Editing a minibinder against a PRC-barrel protein

The target is a PRC-barrel domain-containing protein from Chloroflexales, and the sequence used here may be just one domain of it.

Target sequence: MLLSLHATVYCHTTPCGVVSGVFFDRPSLRLTSILVQEQGLLAAERLVPVLAIDSVTDNTITLTITDDEFTECDPFSEPIEMYHLDPEPSTAIQLPLLRRHARVMASNGRIGRVSALHLDADWRIVAILLHRGYWWGSRDISIPIHLVATIDEFLVTLTVRRDEIASLAAKQ

The site spans strands, loops and short helices. Its nonpolar side chains include F23, L47, L51, I65 and L95, and around them lie the acidic D25, D54, D68, E69, E72 and D74 and the basic R30. The binder has 65 residues and three helices.

Starting binder: DDDDDDDDRRRRRRARARLMVRRFDAPIAGGLSPEEKRLLIRQVARFVRAAYGPAAVRRFKRRAQ

Computed backbone of the complex, before any changes:
Amino acid sequence: MLLSLHATVYCHTTPCGVVSGVFFDRPSLRLTSILVQEQGLLAAERLVPVLAIDSVTDNTITLTITDDEFTECDPFSEPIEMYHLDPEPSTAIQLPLLRRHARVMASNGRIGRVSALHLDADWRIVAILLHRGYWWGSRDISIPIHLVATIDEFLVTLTVRRDEIASLAAKQ
Amino acid sequence: DDDDDDDDRRRRRRARARLMVRRFDAPIAGGLSPEEKRLLIRQVARFVRAAYGPAAVRRFKRRAQ
């Protein structure tokens, strides 16, 4: 299945936000939760377990929960740089996060941004869709997960060079 | 009118909490890592608490861990 990292999220039939990231288990590459940015004044973010997802389409995620149940999902806040009174709270999320529009770096330089993830039936990342921001009109490029060296919040690094990615794109 | 709506809302909320628990319990290839379990238990527990209260959360956590 193809999970867009900017998909509109529906709480049943009511839009409740937009995907802003995914949490995953690094050894298995399995998604555990999506990060959903609420529409509203503060644009707060909440973690939604993948267990609550009923369907995933190209640009839409439908949840089994309603908008009032969505408010019971865990809130998410990134640490403030100024200063921490409770530097290691027990409620901290210990899974890595991948944000929408994270940069994609080949071994020899920048090539674009993450637009979507290809997932198997167990929510495992099997490919990353790369959007090349400079070449308008081209399709997103599917990068098999075995070519990915690291996945971090704002950065995905590849084991291959840009010209190897161009050759891969020509075959798709 | 208000009683019927509240009863329906409570029934649907409980049904969804049961769905979350059922999906959490479903077999998965390779099992869940400790970090995955911890986060999913926390997330599902919030639905259980909202639908059934704190005693049900304690039972869920004991069984899930």

All structures and effects described here come from computation, and none was measured by experiment. Each mutant is built on the best design so far, the incumbent, and compared with it. Edits are always in the binder.

1. M20L+L39F. Binder M20, in the first helix, rests against target L51 and A52, while L39, in the second, touches target L47 and L95. What the pair does to predicted binding is strengthen it, and this mutant becomes the incumbent. L20 keeps the methionine's partners, whereas F39 adds target F23 and Q94 to those of the leucine. The ring probably fills this largely nonpolar patch better, though the two edits cannot be separated.

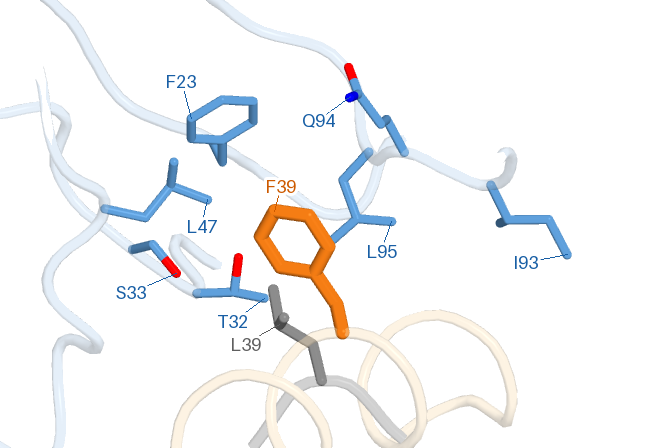
L39F beside target F23, L47, Q94 and L95, with the old side chain in gray, the new one in orange and target residues in blue. The close-ups each come from a single predicted structure, whose polar contacts are dashed; the text goes by what most predictions agree on, which may be fewer bonds.

2. L19P+R49M. Binder L19 lies against target T64, and R49, in the second helix, forms a salt bridge with target E88. This mutant is worth a look, because it severely impairs predicted binding. The binder can no longer be placed reliably on the target. Proline is the natural suspect, since it lacks the amide hydrogen needed in the middle of a helix.

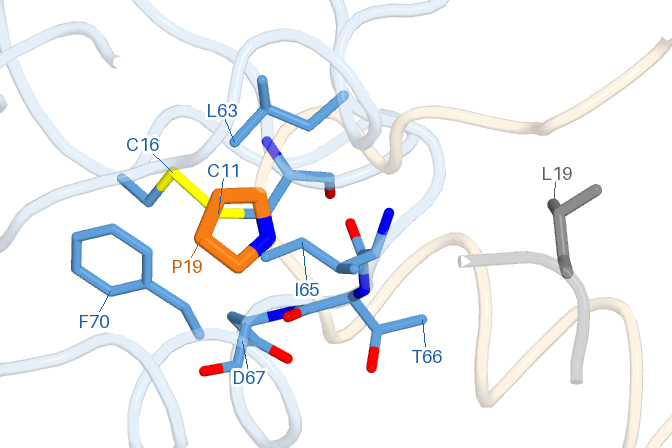
L19P laid onto the incumbent's pose, near target L63, I65 and T66.

3. E36R+F39Q. Binder E36, early in the second helix, pairs with target R30 and touches T32, but also sits close to the like charge of target D25. F39 occupies the patch around target F23, L47 and L95. These edits, applied to this binder, yield a far looser predicted complex, with no trustworthy pose. Glutamine is probably a poor substitute for a ring among nonpolar side chains, and arginine may trade repulsion from target D25 for repulsion from target R30.

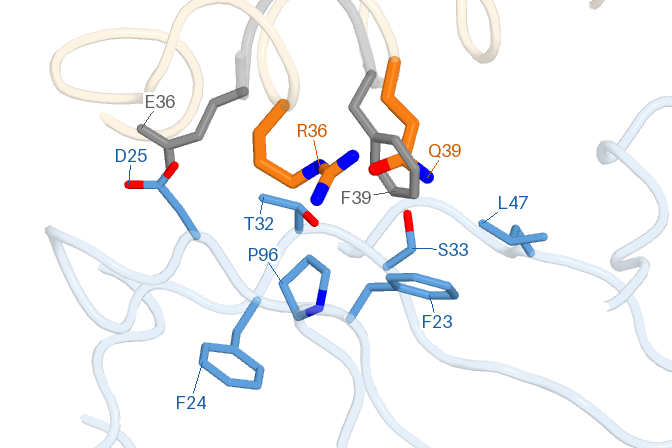
E36R and F39Q with target F23, D25, T32 and L47.

4. R16K+R49A. Binder R16, in the first helix, forms a salt bridge with target E69, hydrogen-bonds to the target T64 backbone and touches I65. R49 pairs with target E88. The change seems to do little to predicted binding, and the incumbent stays. K16 reproduces the arginine's contacts, while A49 has no lasting partner. The bridge to target E88 therefore looks dispensable, which strengthens the case against proline in mutant 2.

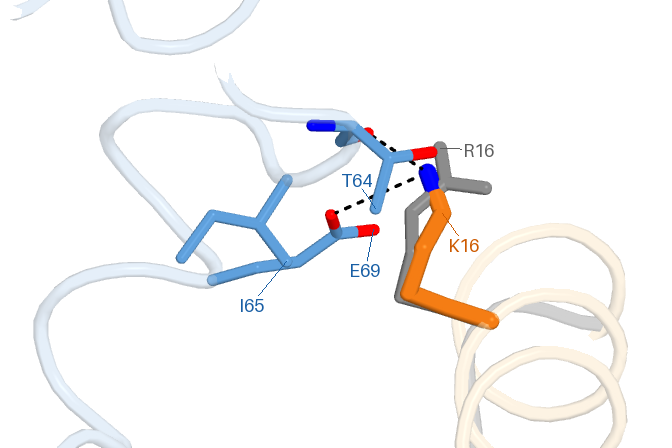
R16K with target T64, I65 and E69.

5. R9G+R46M. Binder R9, in the first helix, only grazes target D68. R46, in the second, forms a salt bridge with target D74 and hydrogen-bonds to the backbone of target E72. What these edits do to predicted binding is weaken it. M46 lies against target C73 and D74 but can make neither polar interaction, and G9 has no steady contact. Binder R13 and R16 also lose their links to target D68 and T64, respectively. Removing charge from an acidic surface is a likely cost, although glycine may also loosen the helix.

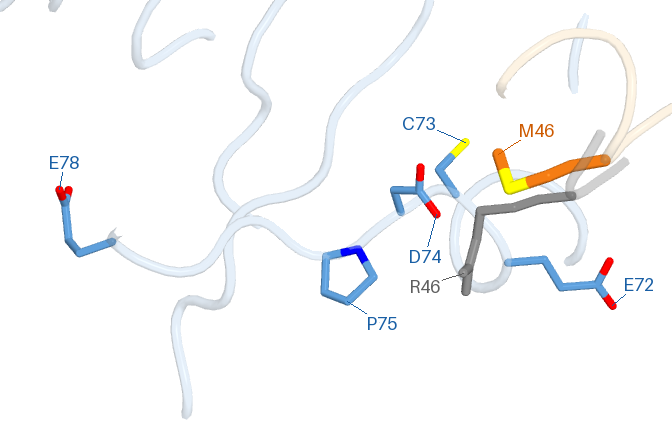
R46M with target E72, C73 and D74.

6. L19Y+E36M. Binder L19 touches target T64, and E36 sits by target D25 and T32, paired with R30. This pair is instructive, because it impairs predicted binding. Y19 gains no new partner, while M36 reaches target F23, F24 and L95 and gives up the salt bridge. Binder R23 also loses its bridge to target D54, and G31 its backbone hydrogen bond to target R30. The extra nonpolar contact apparently fails to repay these polar losses.

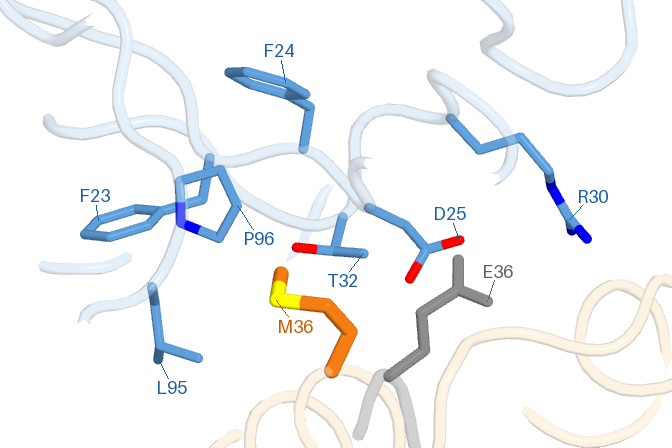
E36M with target F23, F24, D25, T32 and L95.

7. R13K+L20W. Binder R13, in the first helix, forms salt bridges with target D68 and E72, and L20 rests on target L51 and A52. The edits yield a much looser predicted binder, with no dependable placement. Lysine preserves the charge, so suspicion falls more on tryptophan, which may be too large for a space that accepts leucine or methionine.

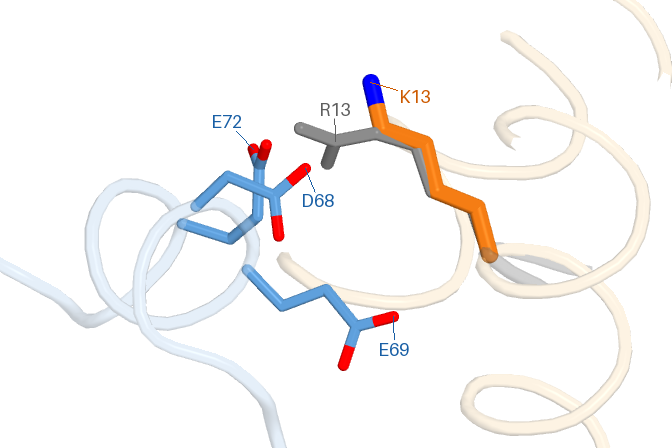
R13K laid onto the incumbent's pose, near target D68, E69 and E72.

8. L20V+R38E. Binder L20 meets target L51 and A52, while R38, in the second helix, leans on target I93. The change seems to hurt predicted binding badly, leaving the pose unresolved. Valine is shorter than leucine and less comfortable in a helix, and glutamate brings negative charge toward an already acidic site. Either could be responsible.

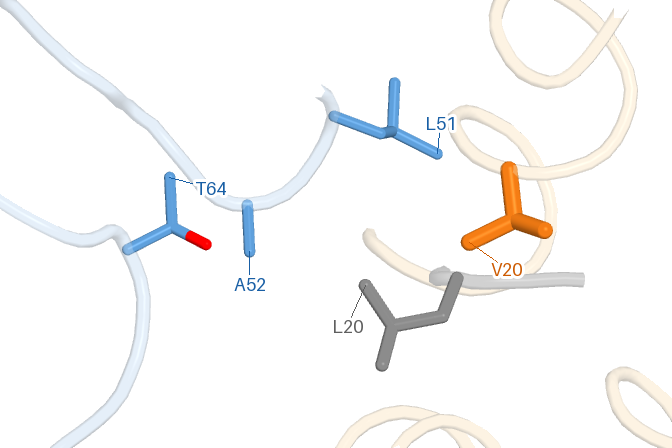
L20V with target L51, A52 and T64.

9. R16M+A29L. Binder R16 engages target T64, I65 and E69. A29, at the end of the first helix, has a backbone hydrogen bond to target R124 in the starting design. What the pair does to predicted binding is weaken it sharply, and no convincing pose emerges. Methionine cannot form the bridge to target E69 that lysine preserved, which suggests that the charge matters, but the larger residue at 29 may contribute.

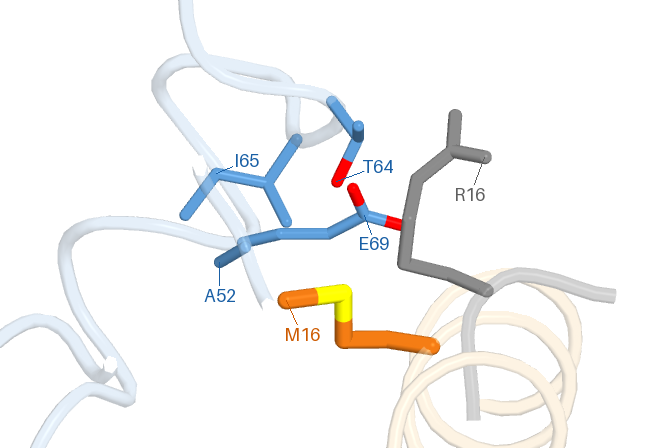
R16M with target A52, T64, I65 and E69.

10. E36S+Q43L. Binder E36 lies between target D25 and R30. Q43, in the second helix, hydrogen-bonds to target S33 and touches L47 and P49. This mutant deserves a look, because it hardly moves predicted binding, so neither edit is kept. S36 replaces the charge repulsion with a hydrogen bond to target D25, though the bridge to R30 goes. L43 retains the nonpolar contacts and reaches target D74, but loses the bond to target S33. A gain and a loss may be cancelling, or both edits may be neutral.

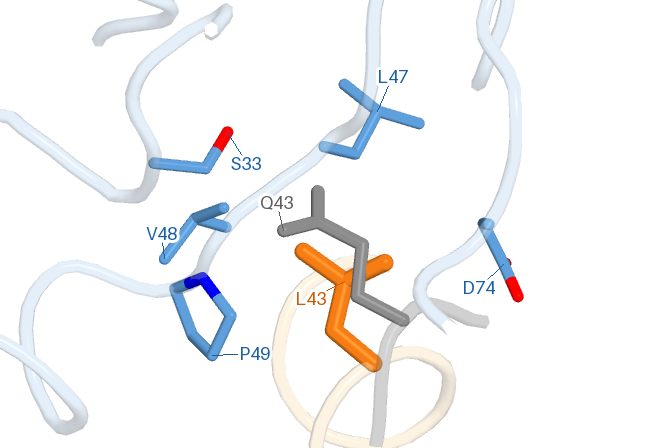
Q43L with target S33, L47, P49 and D74.

11. F39Y+R46L. Binder F39 contacts target F23, L47, Q94 and L95, and R46 holds target D74 and the E72 backbone. Applied together, the edits yield a looser predicted binder. Y39 leaves target F23 and hydrogen-bonds to target S33, which binder Q43 gives up in favor of target D74. L46, like methionine before it, touches target C73 and D74 without any polar bond. The repeated decline points toward a need for the arginine, although the tyrosine hydroxyl may also be disruptive.

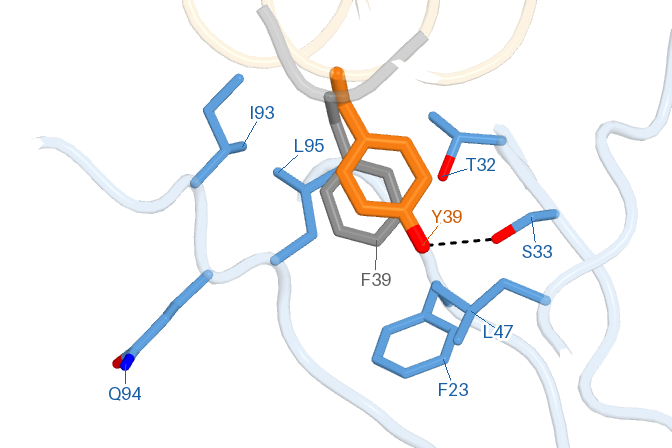
F39Y with target F23, T32, S33, L47 and L95.

12. R16M+G31L. Binder R16 pairs with target E69, and G31, in the loop between the first two helices, bonds to target R30 through its backbone. The change seems to hurt predicted binding greatly, and the binder's position becomes uncertain. R16M has now fared badly with two different partners, which adds to the evidence for a positive charge there. The loop may also depend on backbone angles that only glycine adopts easily.

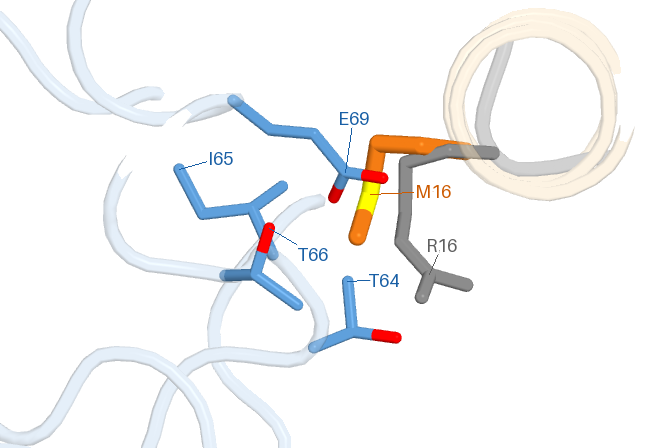
R16M laid onto the incumbent's pose, near target T64, I65 and E69.

13. E36F+K61R. Binder E36 touches target D25 and T32 and pairs with R30, while K61, in the third helix, pairs with target E88. What these edits do to predicted binding is weaken it greatly. F36 still touches target D25 and T32, R61 finds no stable partner, and both salt bridges vanish. Binder F39 also loses target F23, so the new ring may crowd its neighbor. The contacts do not fully explain so large a drop.

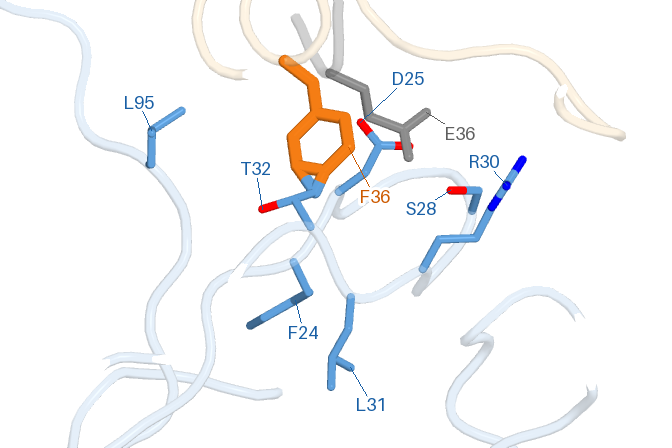
E36F with target D25, R30, T32 and L95.

14. G31I+E36N. Binder G31 makes its backbone bond to target R30, and E36 pairs with the same arginine, next to target D25. The combination merits attention, because it strongly impairs predicted binding. I31 merely brushes target D25, S28 and R30, without the backbone bond, while N36 hydrogen-bonds to target D25 much as serine did. That makes a branched residue in place of the loop glycine the likelier cause, consistent with mutant 12.

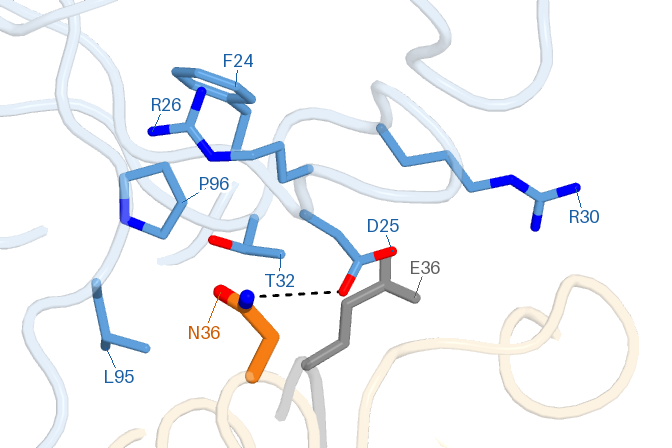
E36N with target D25, R30 and T32.

15. P27M+E36S. Binder P27, late in the first helix, makes no lasting contact, and E36 still sits between target D25 and R30. These edits yield a tighter predicted binder, which becomes the incumbent. M27 lies against target R30, T32, V50 and L51, and its backbone hydrogen-bonds to that arginine. S36 again bonds to target D25, and binder L32 settles against target D25 and R30. Further along, binder R13 switches from target D68 to E69, and R16 lets go of target T64. Since E36S brought no net gain alongside Q43L, the new packing at 27 is an attractive explanation, but neither edit is tested alone.

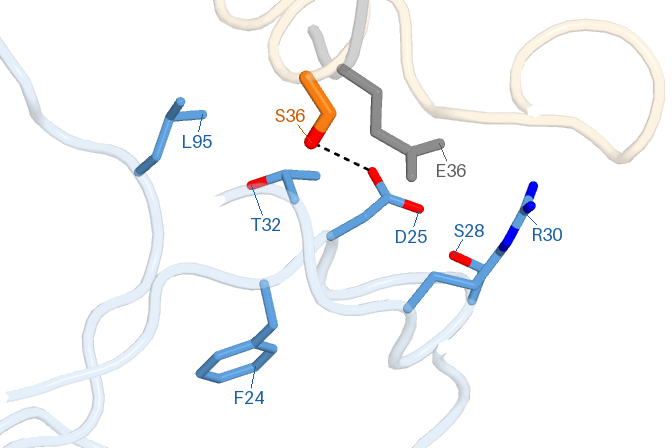
E36S with target D25, R30 and T32.

16. R16K+R23Y. Binder R16 pairs with target E69. R23, also in the first helix, forms a salt bridge with target D54, touches target L51 and hydrogen-bonds to its backbone. The change seems to hurt predicted binding. K16 keeps the bridge and regains target T64 and I65, whereas Y23 retains only the nonpolar contact with target L51. As R16K was tolerated in mutant 4, losing the polar bonds at 23 is the more probable cause.

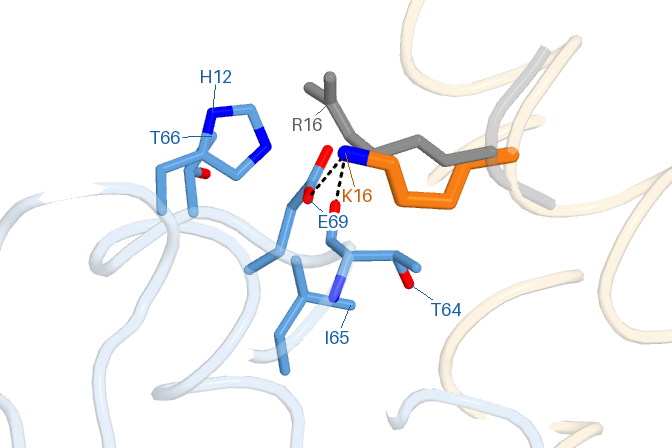
R16K with target T64, I65 and E69.

17. L32A+S36G. Binder L32, in the loop, lies against target D25 and R30, and S36 hydrogen-bonds to target D25. What the pair does to predicted binding is weaken it. A32 has no persistent contact, G36 only skims target D25 and L95, and binder M27 loses target T32. Trimming both side chains probably leaves this corner underfilled, and glycine may destabilize the start of the second helix.

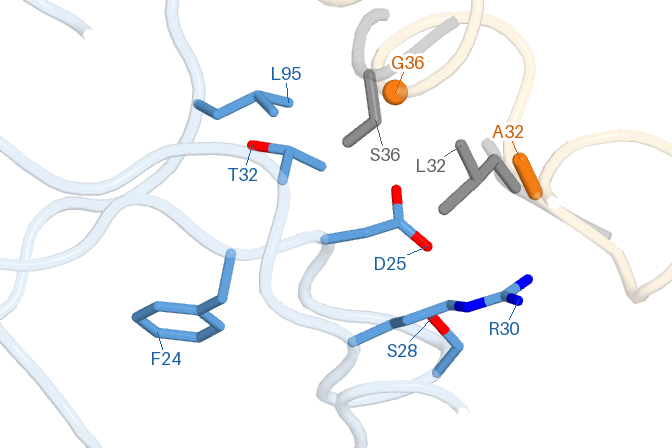
S36G and L32A with target D25, R30 and T32.

The best design is mutant 15, which carries M20L+P27M+E36S+L39F. It is predicted to bind far better than the starting design, and its interface is modelled with confidence.

Final binder: DDDDDDDDRRRRRRARARLLVRRFDAMIAGGLSPESKRFLIRQVARFVRAAYGPAAVRRFKRRAQ

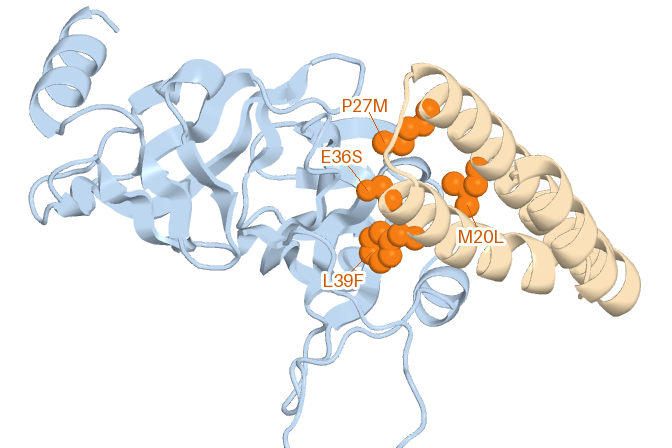
The final complex, with the target in pale blue, the binder in pale orange and the side chains that differ from the start as orange spheres.

The predictions favor a binder that covers the target's nonpolar patches and meets the surrounding acids with positive charge, though paired edits make each assignment an inference. The favored nonpolar residues are phenylalanine at binder position 39 against target F23, L47 and L95, leucine at 20 against target L51 and A52, and methionine at 27 reaching target V50 and L51. Binder F47, never edited, covers target I65 and C73.

For charge, the predictions favor arginine at 23 for target D54, arginine at 46 for target D74, and arginine or lysine at 16 for target E69, with binder R13 engaging target E69 and E72. Near target D25 and R30, they favor glycine at 31, leucine at 32 and a small hydrogen-bonding serine at 36.

The models argue against proline in the middle of the first helix, uncharged replacements at 16, 23 or 46, and bulky residues at 31 or 36. Tryptophan or valine at 20 and glutamine or tyrosine at 39 also appear only in mutants predicted to bind less well.